The target was an ABM domain-containing protein from an unclassified Paenibacillus.

Target sequence: MMEQMTDMKSQENEVLELVMFRLKADTDPKQFIAAAGILEQLLANQIPGFVRRSLLCTEDGTSWTDLISWKDMQSAVSALKQLPATVEFKNFASMIDPQDMVMRHLIPAQKWGTES

Starting nanobody, numbered sequentially along the chain: QVQLVESGGGSVQAGGSLRLSCAASGSLSDFSAIGWFRQAPGKEREGVAALLLYLGSTYYADSVKGRFTVSLDNAKNTVYLQMNSLKPEDTALYYCAANELDGSFGIRESDFDYWGQGTQVTVSA

Structure prediction before any mutation:
């Protein structure tokens, strides 16, 4: 009978939050990025289970993706219910066009490739 | 399963006001939006107004802007449609609809997952 030492940091059930959207007409992308940065400060300092975030757009700047890693699904869901009450989120969200906006919470099914 | 129940419909003369209610069986925090749709006799169902719960904004059809207002009461798990300056063309069966937080955030009819049974609004000339 072989006993296996397990890492105390057991495998995390990391959740990827994918939000795809367009900005409202006449929105200055620099102002949007600044509001996203203010929201980043809140996420990093006060929202439990936040891991990392990338704000992405297409080369022509018309389609945006906010890509957020959460420690687990419970953390992601808790943040969704907490954020709408915050001024940081309200300012950020006010620039987003709700039409065709999509949110998904994804778990790893498989990964390929090797990185450091 | 989520249930939506509309109330507050009735008959009113043109220029009058009504307030519709939509009570949700689940928490409002589970939805991205709650919307109001209407269907007049012989017409397609059309969007009237929506409250974007997650994003915190509102949408109104051009035909109702300035006359209709959406609001919510979190304690009662209820969304309201205040209808002022009613016109005969506002006569319709009014439906409440909601969509889930995870998924599409659009407010077109096809984006909504849950529907109420409707409440009749009749506006006399």
């Amino acid at each position: 009978m072989m006993e296996q030492m397990t890492d105390m940091k057991s495998q995390e059930n990391e959740v990827l939050e994918l939000v795809m959207f367009r900005l409202k007409a006449d929105t200055d992308p620099k102002q949007f990025i600044a509001a996203a940065g203010i929201l980043e400060q809140l996420l990093a300092n006060q929202i439990p289970g936040f891991v990392r975030r990338s704000l992405l757009c297409t080369e022509d700047g018309t389609s945006w993706t906010d890509l957020i890693s959460w420690k687990d699904m419970q953390s992601a869901v808790s943040a969704l219910k907490q954020l709408p009450a915050t001024v940081e989120f309200k300012n950020f969200a006010s620039m987003i066009d709700p039409q065709d906006m999509v949110m998904r919470h994804l778990i790893p099914a498989q990964k390929w490739g090797t990185e450091s | 399963q989520v249930q939506l129940v509309e109330s507050g419909g009735g008959s009113v003369q043109a220029g009058g006001s009504l307030r519709l209610s939509c009570a949700a069986s689940g928490s409002l925090s589970d939805f991205s939006a709650i919307g109001w749709f209407r269907q007049a006799p012989g017409k397609e169902r059309e969007g009237v107004a929506a409250l974007l719960l997650y994003l915190g904004s509102t949408y109104y059809a051009d035909s109702v802007k300035g006359r209709f207002t959406v609001s919510l009461d979190n304690a009662k798990n209820t969304v309201y449609l205040q209808m002022n300056s009613l016109k005969p063309e506002d006569t319709a069966l009014y439906y409440c609809a909601a969509n889930e937080l995870d998924g599409s955030f659009g407010i077109r009819e096809s984006d909504f997952d849950y529907w109420g049974q409707g409440t009749q609004v009749t506006v006399s000339a």

Nothing here was measured at the bench: structures and binding outcomes alike were computational predictions.

## Candidate 1: positions 102 and 107

Against the starting design, glutamate in place of Asp102 and leucine in place of Ile107, both in the binder's CDR3, likely lost on predicted binding. Asp102 had grazed the target's His105, whereas the longer glutamate lay against Met73 and Val77, nonpolar partners ill suited to a charge. Position 107 merely traded a faint touch of the target's Gln99 for one of Pro98. Neither swap was kept.

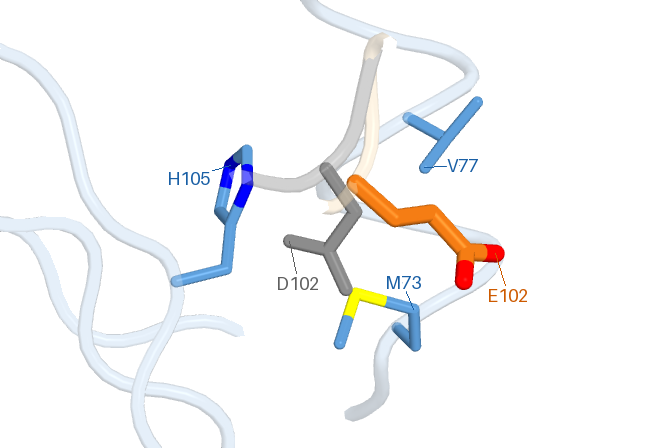
Glutamate in place of Asp102 near Met73, Val77 and His105, with the old side chain in gray, the new in orange and target residues in blue. These views use one predicted model apiece and draw its polar contacts as dashes; the text follows the consensus of the predictions, so the two can differ.

## Candidate 2: positions 54, 103 and 106

With arginine in place of Tyr54 in CDR2, plus leucine in place of Gly103 and alanine in place of Gly106 in CDR3, the modelled complex weakened. Tyr54 had rested on the target's Leu80, Pro84, Phe89 and Met103, a greasy patch unlikely to welcome arginine. No reliable pose emerged, so we could not single out a cause.

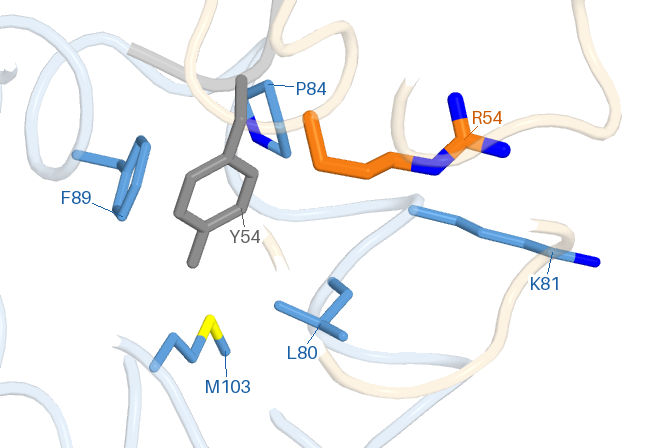
Arginine in place of Tyr54, with the target's Leu80, Lys81, Pro84, Phe89 and Met103.

## Candidate 3: positions 102 and 105

For glutamate in place of Asp102 and leucine in place of Phe105, predicted affinity improved greatly. This time the glutamate reached the target's strand, leaning on Arg104 and hydrogen-bonding to His105, including its backbone. Leu105 kept the phenylalanine's contacts with the target's Met101 and Met103 and added a backbone-to-backbone hydrogen bond with Met101. Perhaps the smaller side chain let CDR3 settle along the strand, though leucine was never tried alone. This pair became the working design.

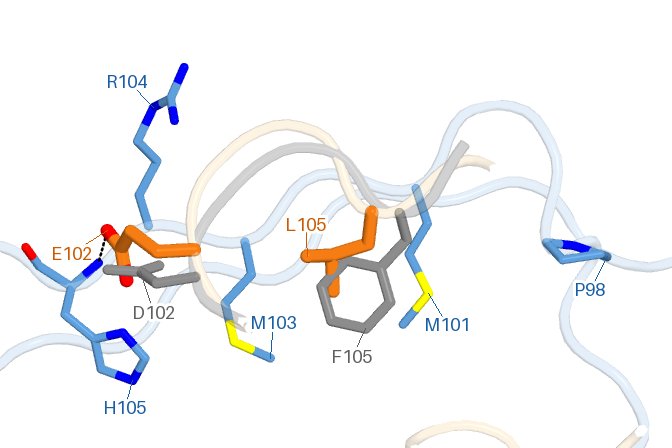
Leucine in place of Phe105 and glutamate in place of Asp102, with the target's Pro98, Met101, Met103, Arg104 and His105.

## Candidate 4: position 102

Given leucine in place of Glu102, the binder was predicted to bind far less readily. Leucine touched the target's Val77 and His105, but its hydrocarbon side chain could not hydrogen-bond. The bonds to His105 and the contact with Arg104 disappeared, suggesting that this site rewarded polar chemistry.

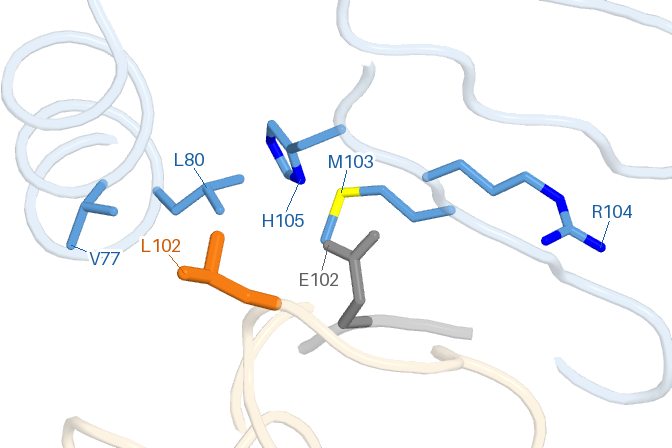
Leucine in place of Glu102, with the target's Val77, Leu80, Met103, Arg104 and His105.

## Candidate 5: position 102

Against the working design, tryptophan in place of Glu102 lost heavily on predicted binding. The large ring lay against the target's Val77 and Leu80 instead of the strand. The bonds to His105 went, as did the backbone bond between the binder's Gly103 and the target's Met103. Nonpolar bulk apparently could not make up for them.

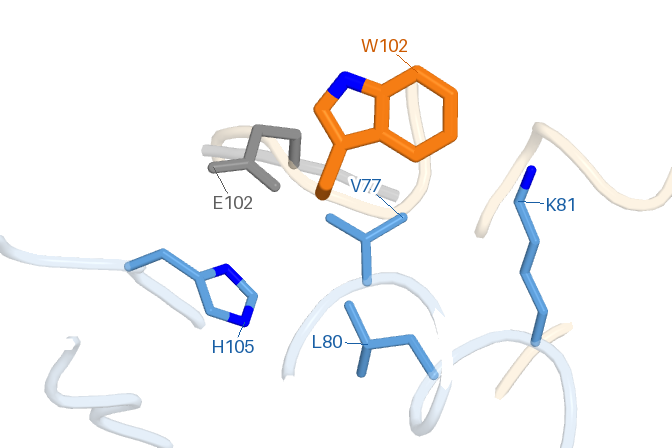
Tryptophan in place of Glu102, with the target's Val77, Leu80, Lys81 and His105.

## Candidate 6: position 103

Owing to tyrosine in place of Gly103, the computed complex weakened. Glycine had formed a backbone hydrogen bond with the target's Met103, which tyrosine only brushed. Having no side chain probably allowed the close approach that this bond required.

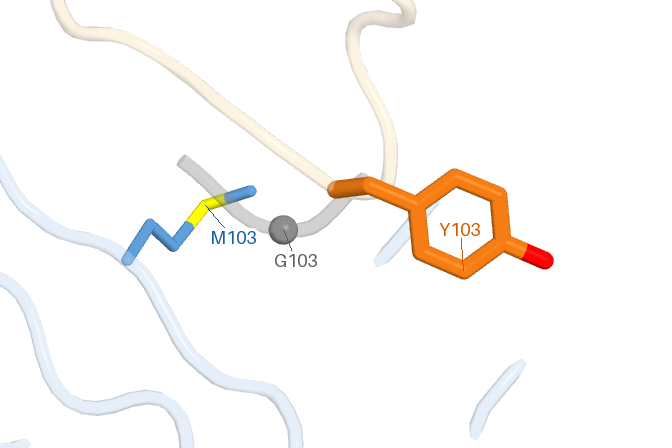
Tyrosine in place of Gly103, beside the target's Met103.

## Candidate 7: position 54

For serine in place of Tyr54, predicted affinity fell. In the working design, the tyrosine covered the target's Leu80, Phe89, Met101 and Met103, while serine only skimmed Pro84 and Phe89. A small polar residue likely left too much of this hydrophobic patch bare.

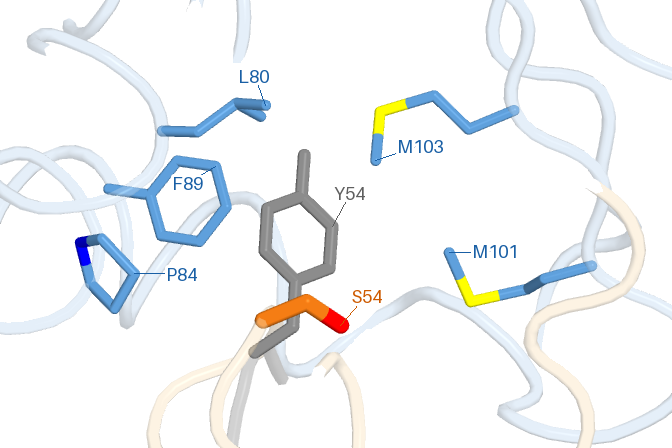
Serine in place of Tyr54, with the target's Leu80, Pro84, Phe89, Met101 and Met103.

## Candidate 8: position 99

With glutamine in place of Asn99 in CDR3, the binder was expected to bind more readily. Neither amide made steady contact with the target. Elsewhere, though, the binder's Leu101 met the target's Leu80, and its Leu105 gained a backbone bond with the target's Asp100. The effect may have come indirectly, through loop shape. Gln99 joined the working design.

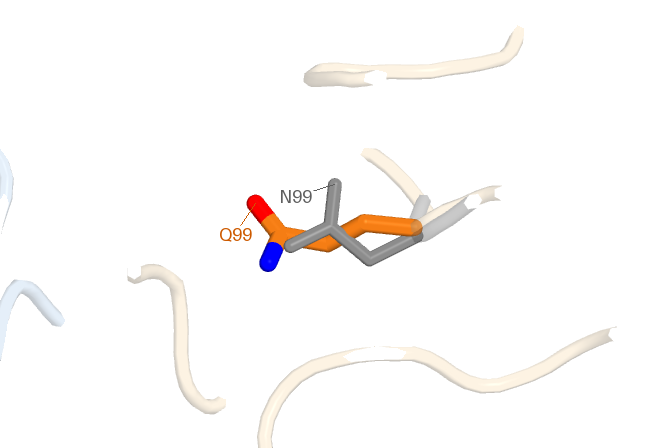
Glutamine in place of Asn99, with no target residue close enough to draw.

## Candidate 9: positions 30, 106 and 107

Against the working design, glycine in place of Asp30 in CDR1, aspartate in place of Gly106 and phenylalanine in place of Ile107 lost badly on predicted binding. Glycine could not keep Asp30's salt bridge to the target's Lys81, and the new aspartate put a negative charge where Gly106 had skirted the target's Asp100. Either might have hurt, but the model found no trustworthy pose to check.

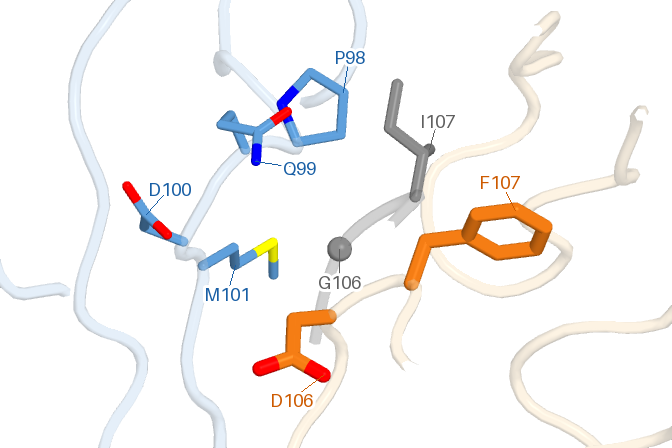
Aspartate in place of Gly106 and phenylalanine in place of Ile107, with the target's Pro98, Gln99, Asp100 and Met101.

## Candidate 10: positions 34 and 107

With valine in place of Ile34 in CDR1 and leucine in place of Ile107, the modelled complex weakened sharply. Position 34 had no steady target contact either way, and Leu107 sat more firmly on the target's Pro98 than isoleucine had. However, the binder's Ser29 left the target's Lys81, and its Leu105 lost the backbone bond to Asp100. These changes did not clearly explain so large a drop.

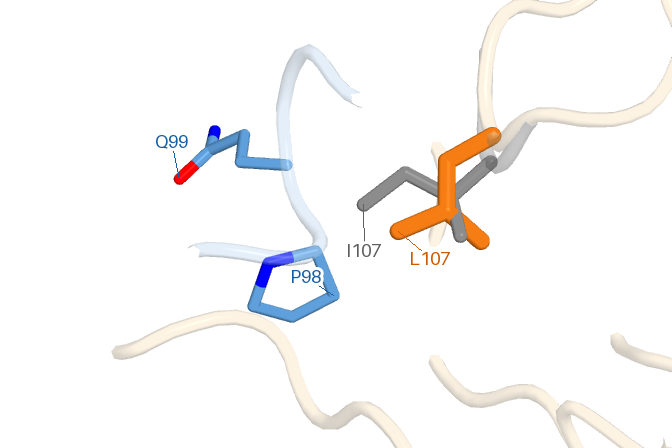
Leucine in place of Ile107, with the target's Pro98 and Gln99.

## Candidate 11: position 55

For isoleucine in place of Leu55 in CDR2, predicted affinity declined. Both residues contacted the target's Ala93, Pro98 and Met101, but isoleucine missed Ile96. Nearby, the binder's Leu52 came off Pro98, and its Tyr54 moved from Leu80 to Pro98. Branching closer to the backbone may have disturbed the fit of CDR2.

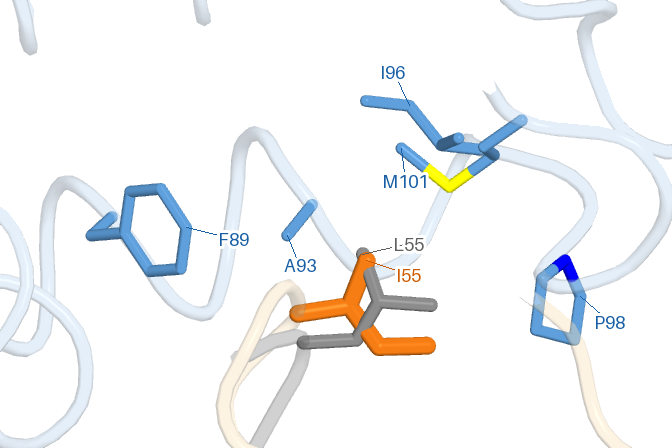
Isoleucine in place of Leu55, with the target's Phe89, Ala93, Ile96, Pro98 and Met101.

## Candidate 12: position 34

Carrying only valine in place of Ile34, the binder was predicted to bind about as before. Position 34 again made no lasting target contact, although the binder's Leu52 slipped off the target's Pro98. This suggested that candidate 10 had suffered from Leu107, or from the combination. The working design kept Ile34.

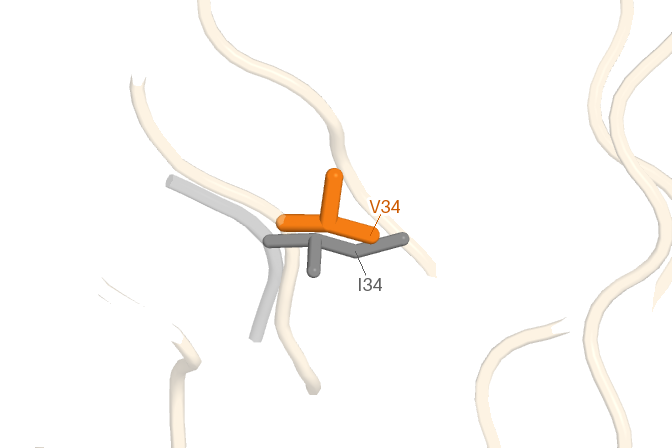
Valine in place of Ile34, with no target residue near enough to show.

## Candidate 13: position 53

Against the working design, asparagine in place of Leu53 in CDR2 likely tied on predicted binding. Both side chains only grazed the target's Pro84, which may explain why polarity mattered little. The binder's Tyr54 gave up the target's Leu80 and Phe89 but gained a hydrogen bond to the Pro98 backbone. Leu53 stayed.

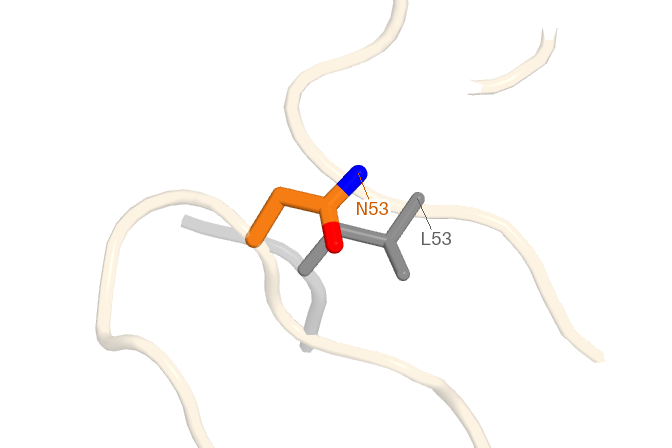
Asparagine in place of Leu53, with no target residue within drawing range.

## Candidate 14: positions 54, 104 and 107

With leucine in place of Tyr54, arginine in place of Ser104 and leucine in place of Ile107, the computed complex strengthened. Leu54 covered less than tyrosine had, retaining only the target's Met103, but the neighboring Gly56 gained a backbone hydrogen bond to the target's Lys90. Arg104, like the serine, just brushed the target's Met101. Leu107 settled against Pro98, and its backbone bonded to the target's Gln99.

No swap could take sole credit, especially as Leu107 had also appeared in losing candidates. All three entered the working design.

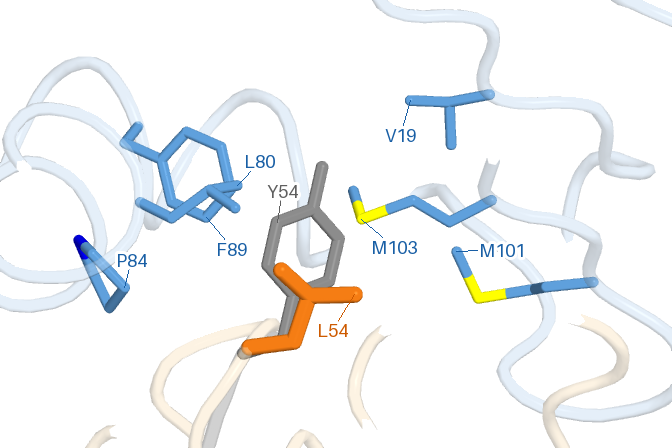
Leucine in place of Tyr54, with the target's Val19, Leu80, Pro84, Phe89, Met101 and Met103.

## Candidate 15: positions 29 and 106

For glycine in place of Ser29 in CDR1 and arginine in place of Gly106, predicted affinity dropped steeply. Gly29 lost most of the serine's contact with the target's Lys81. Arg106 formed a salt bridge with the target's Asp100, yet the binder's Leu107 left Pro98, Leu55 left Ala93 and Gly56 lost its bond to Lys90. The new charge pair apparently did not offset those losses.

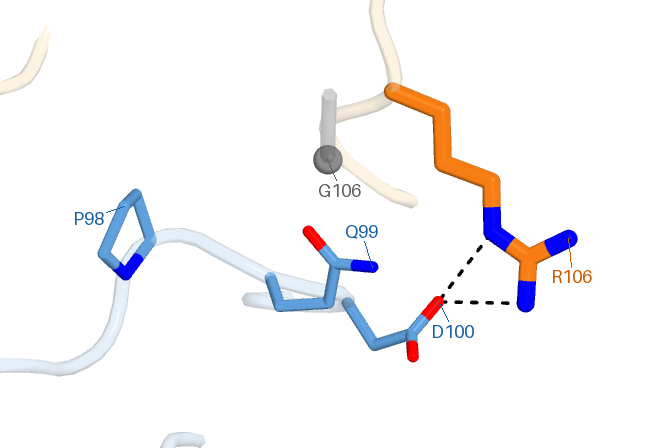
Arginine in place of Gly106, with the target's Pro98, Gln99 and Asp100.

## Candidate 16: positions 52, 55 and 102

Given phenylalanine in place of Leu52, tyrosine in place of Leu55 and histidine in place of Glu102, the binder was expected to bind far less readily. The pose shifted. Phe52 still met the target's Pro98, while Tyr55 exchanged Pro98 for Phe89. His102 made no steady contact, and the binder's Gly103 lost its bond to Met103. Losing the hold on the strand was a plausible cause, though the bulkier CDR2 may have contributed.

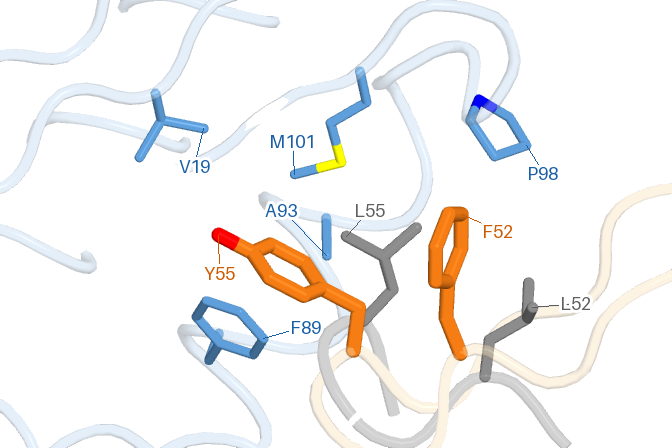
Tyrosine in place of Leu55 and phenylalanine in place of Leu52, with the target's Val19, Phe89, Ala93, Pro98 and Met101.

## Candidate 17: positions 54, 104 and 105

Against the working design, phenylalanine in place of Leu54, serine in place of Arg104 and phenylalanine in place of Leu105 lost by a wide margin on predicted binding. Again the pose moved. Phe54 lay on the target's Met101 instead of Met103, and Ser104 made only glancing contacts. Phe105 reached Met103 but lacked leucine's backbone bond to Asp100. The binder's Gly56 and Leu107 also lost their hydrogen bonds, perhaps displaced by the added rings.

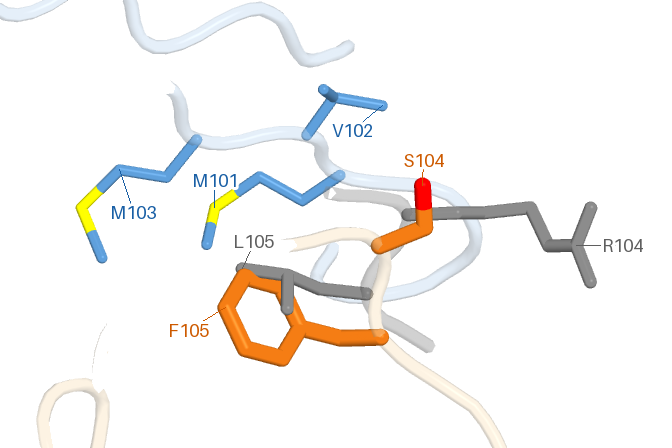
Phenylalanine in place of Leu105 and serine in place of Arg104, with the target's Met101, Val102 and Met103.

## What the predictions favored

Candidate 14 was the best overall, with a confidently modelled interface and far better predicted binding than the start. It carried forward Leu54, Gln99, Glu102, Arg104, Leu105 and Leu107.

Final sequence: QVQLVESGGGSVQAGGSLRLSCAASGSLSDFSAIGWFRQAPGKEREGVAALLLLLGSTYYADSVKGRFTVSLDNAKNTVYLQMNSLKPEDTALYYCAAQELEGRLGLRESDFDYWGQGTQVTVSA

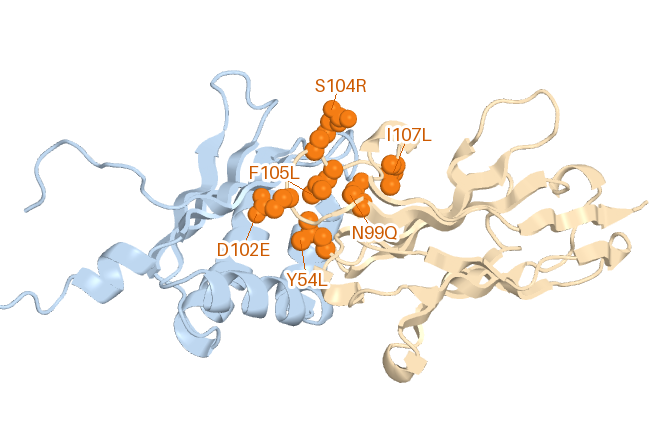
The whole final complex, with the target in pale blue, the binder in pale orange and side chains that differ from the start as orange spheres.

Above all, the predictions favored a CDR3 lying along the target's loop and strand from Pro98 to His105. With leucine at binder position 105, that meant glutamate at 102 to bond with the target's His105, and glycine at 103 for backbone pairing with Met103. The binder's Leu105 and Leu107 added backbone bonds and nonpolar contact, while its Arg108 paired with the target's Asp100. Glutamine at binder position 99 seemed to help indirectly.

In CDR2, the models favored leucines at 52, 54 and 55 against the target's Pro98, Met103, Ala93 and Met101, with the Gly56 backbone reaching Lys90. In CDR1, Ser29 rested against the target's Lys81.

The predictions argued against hydrophobic residues at binder position 102, bulk at 103, serine at 54 and isoleucine at 55. Replacing Gly106 or adding aromatic rings at 52, 54, 55, 105 or 107 also looked best avoided, though those swaps were only tried in combination.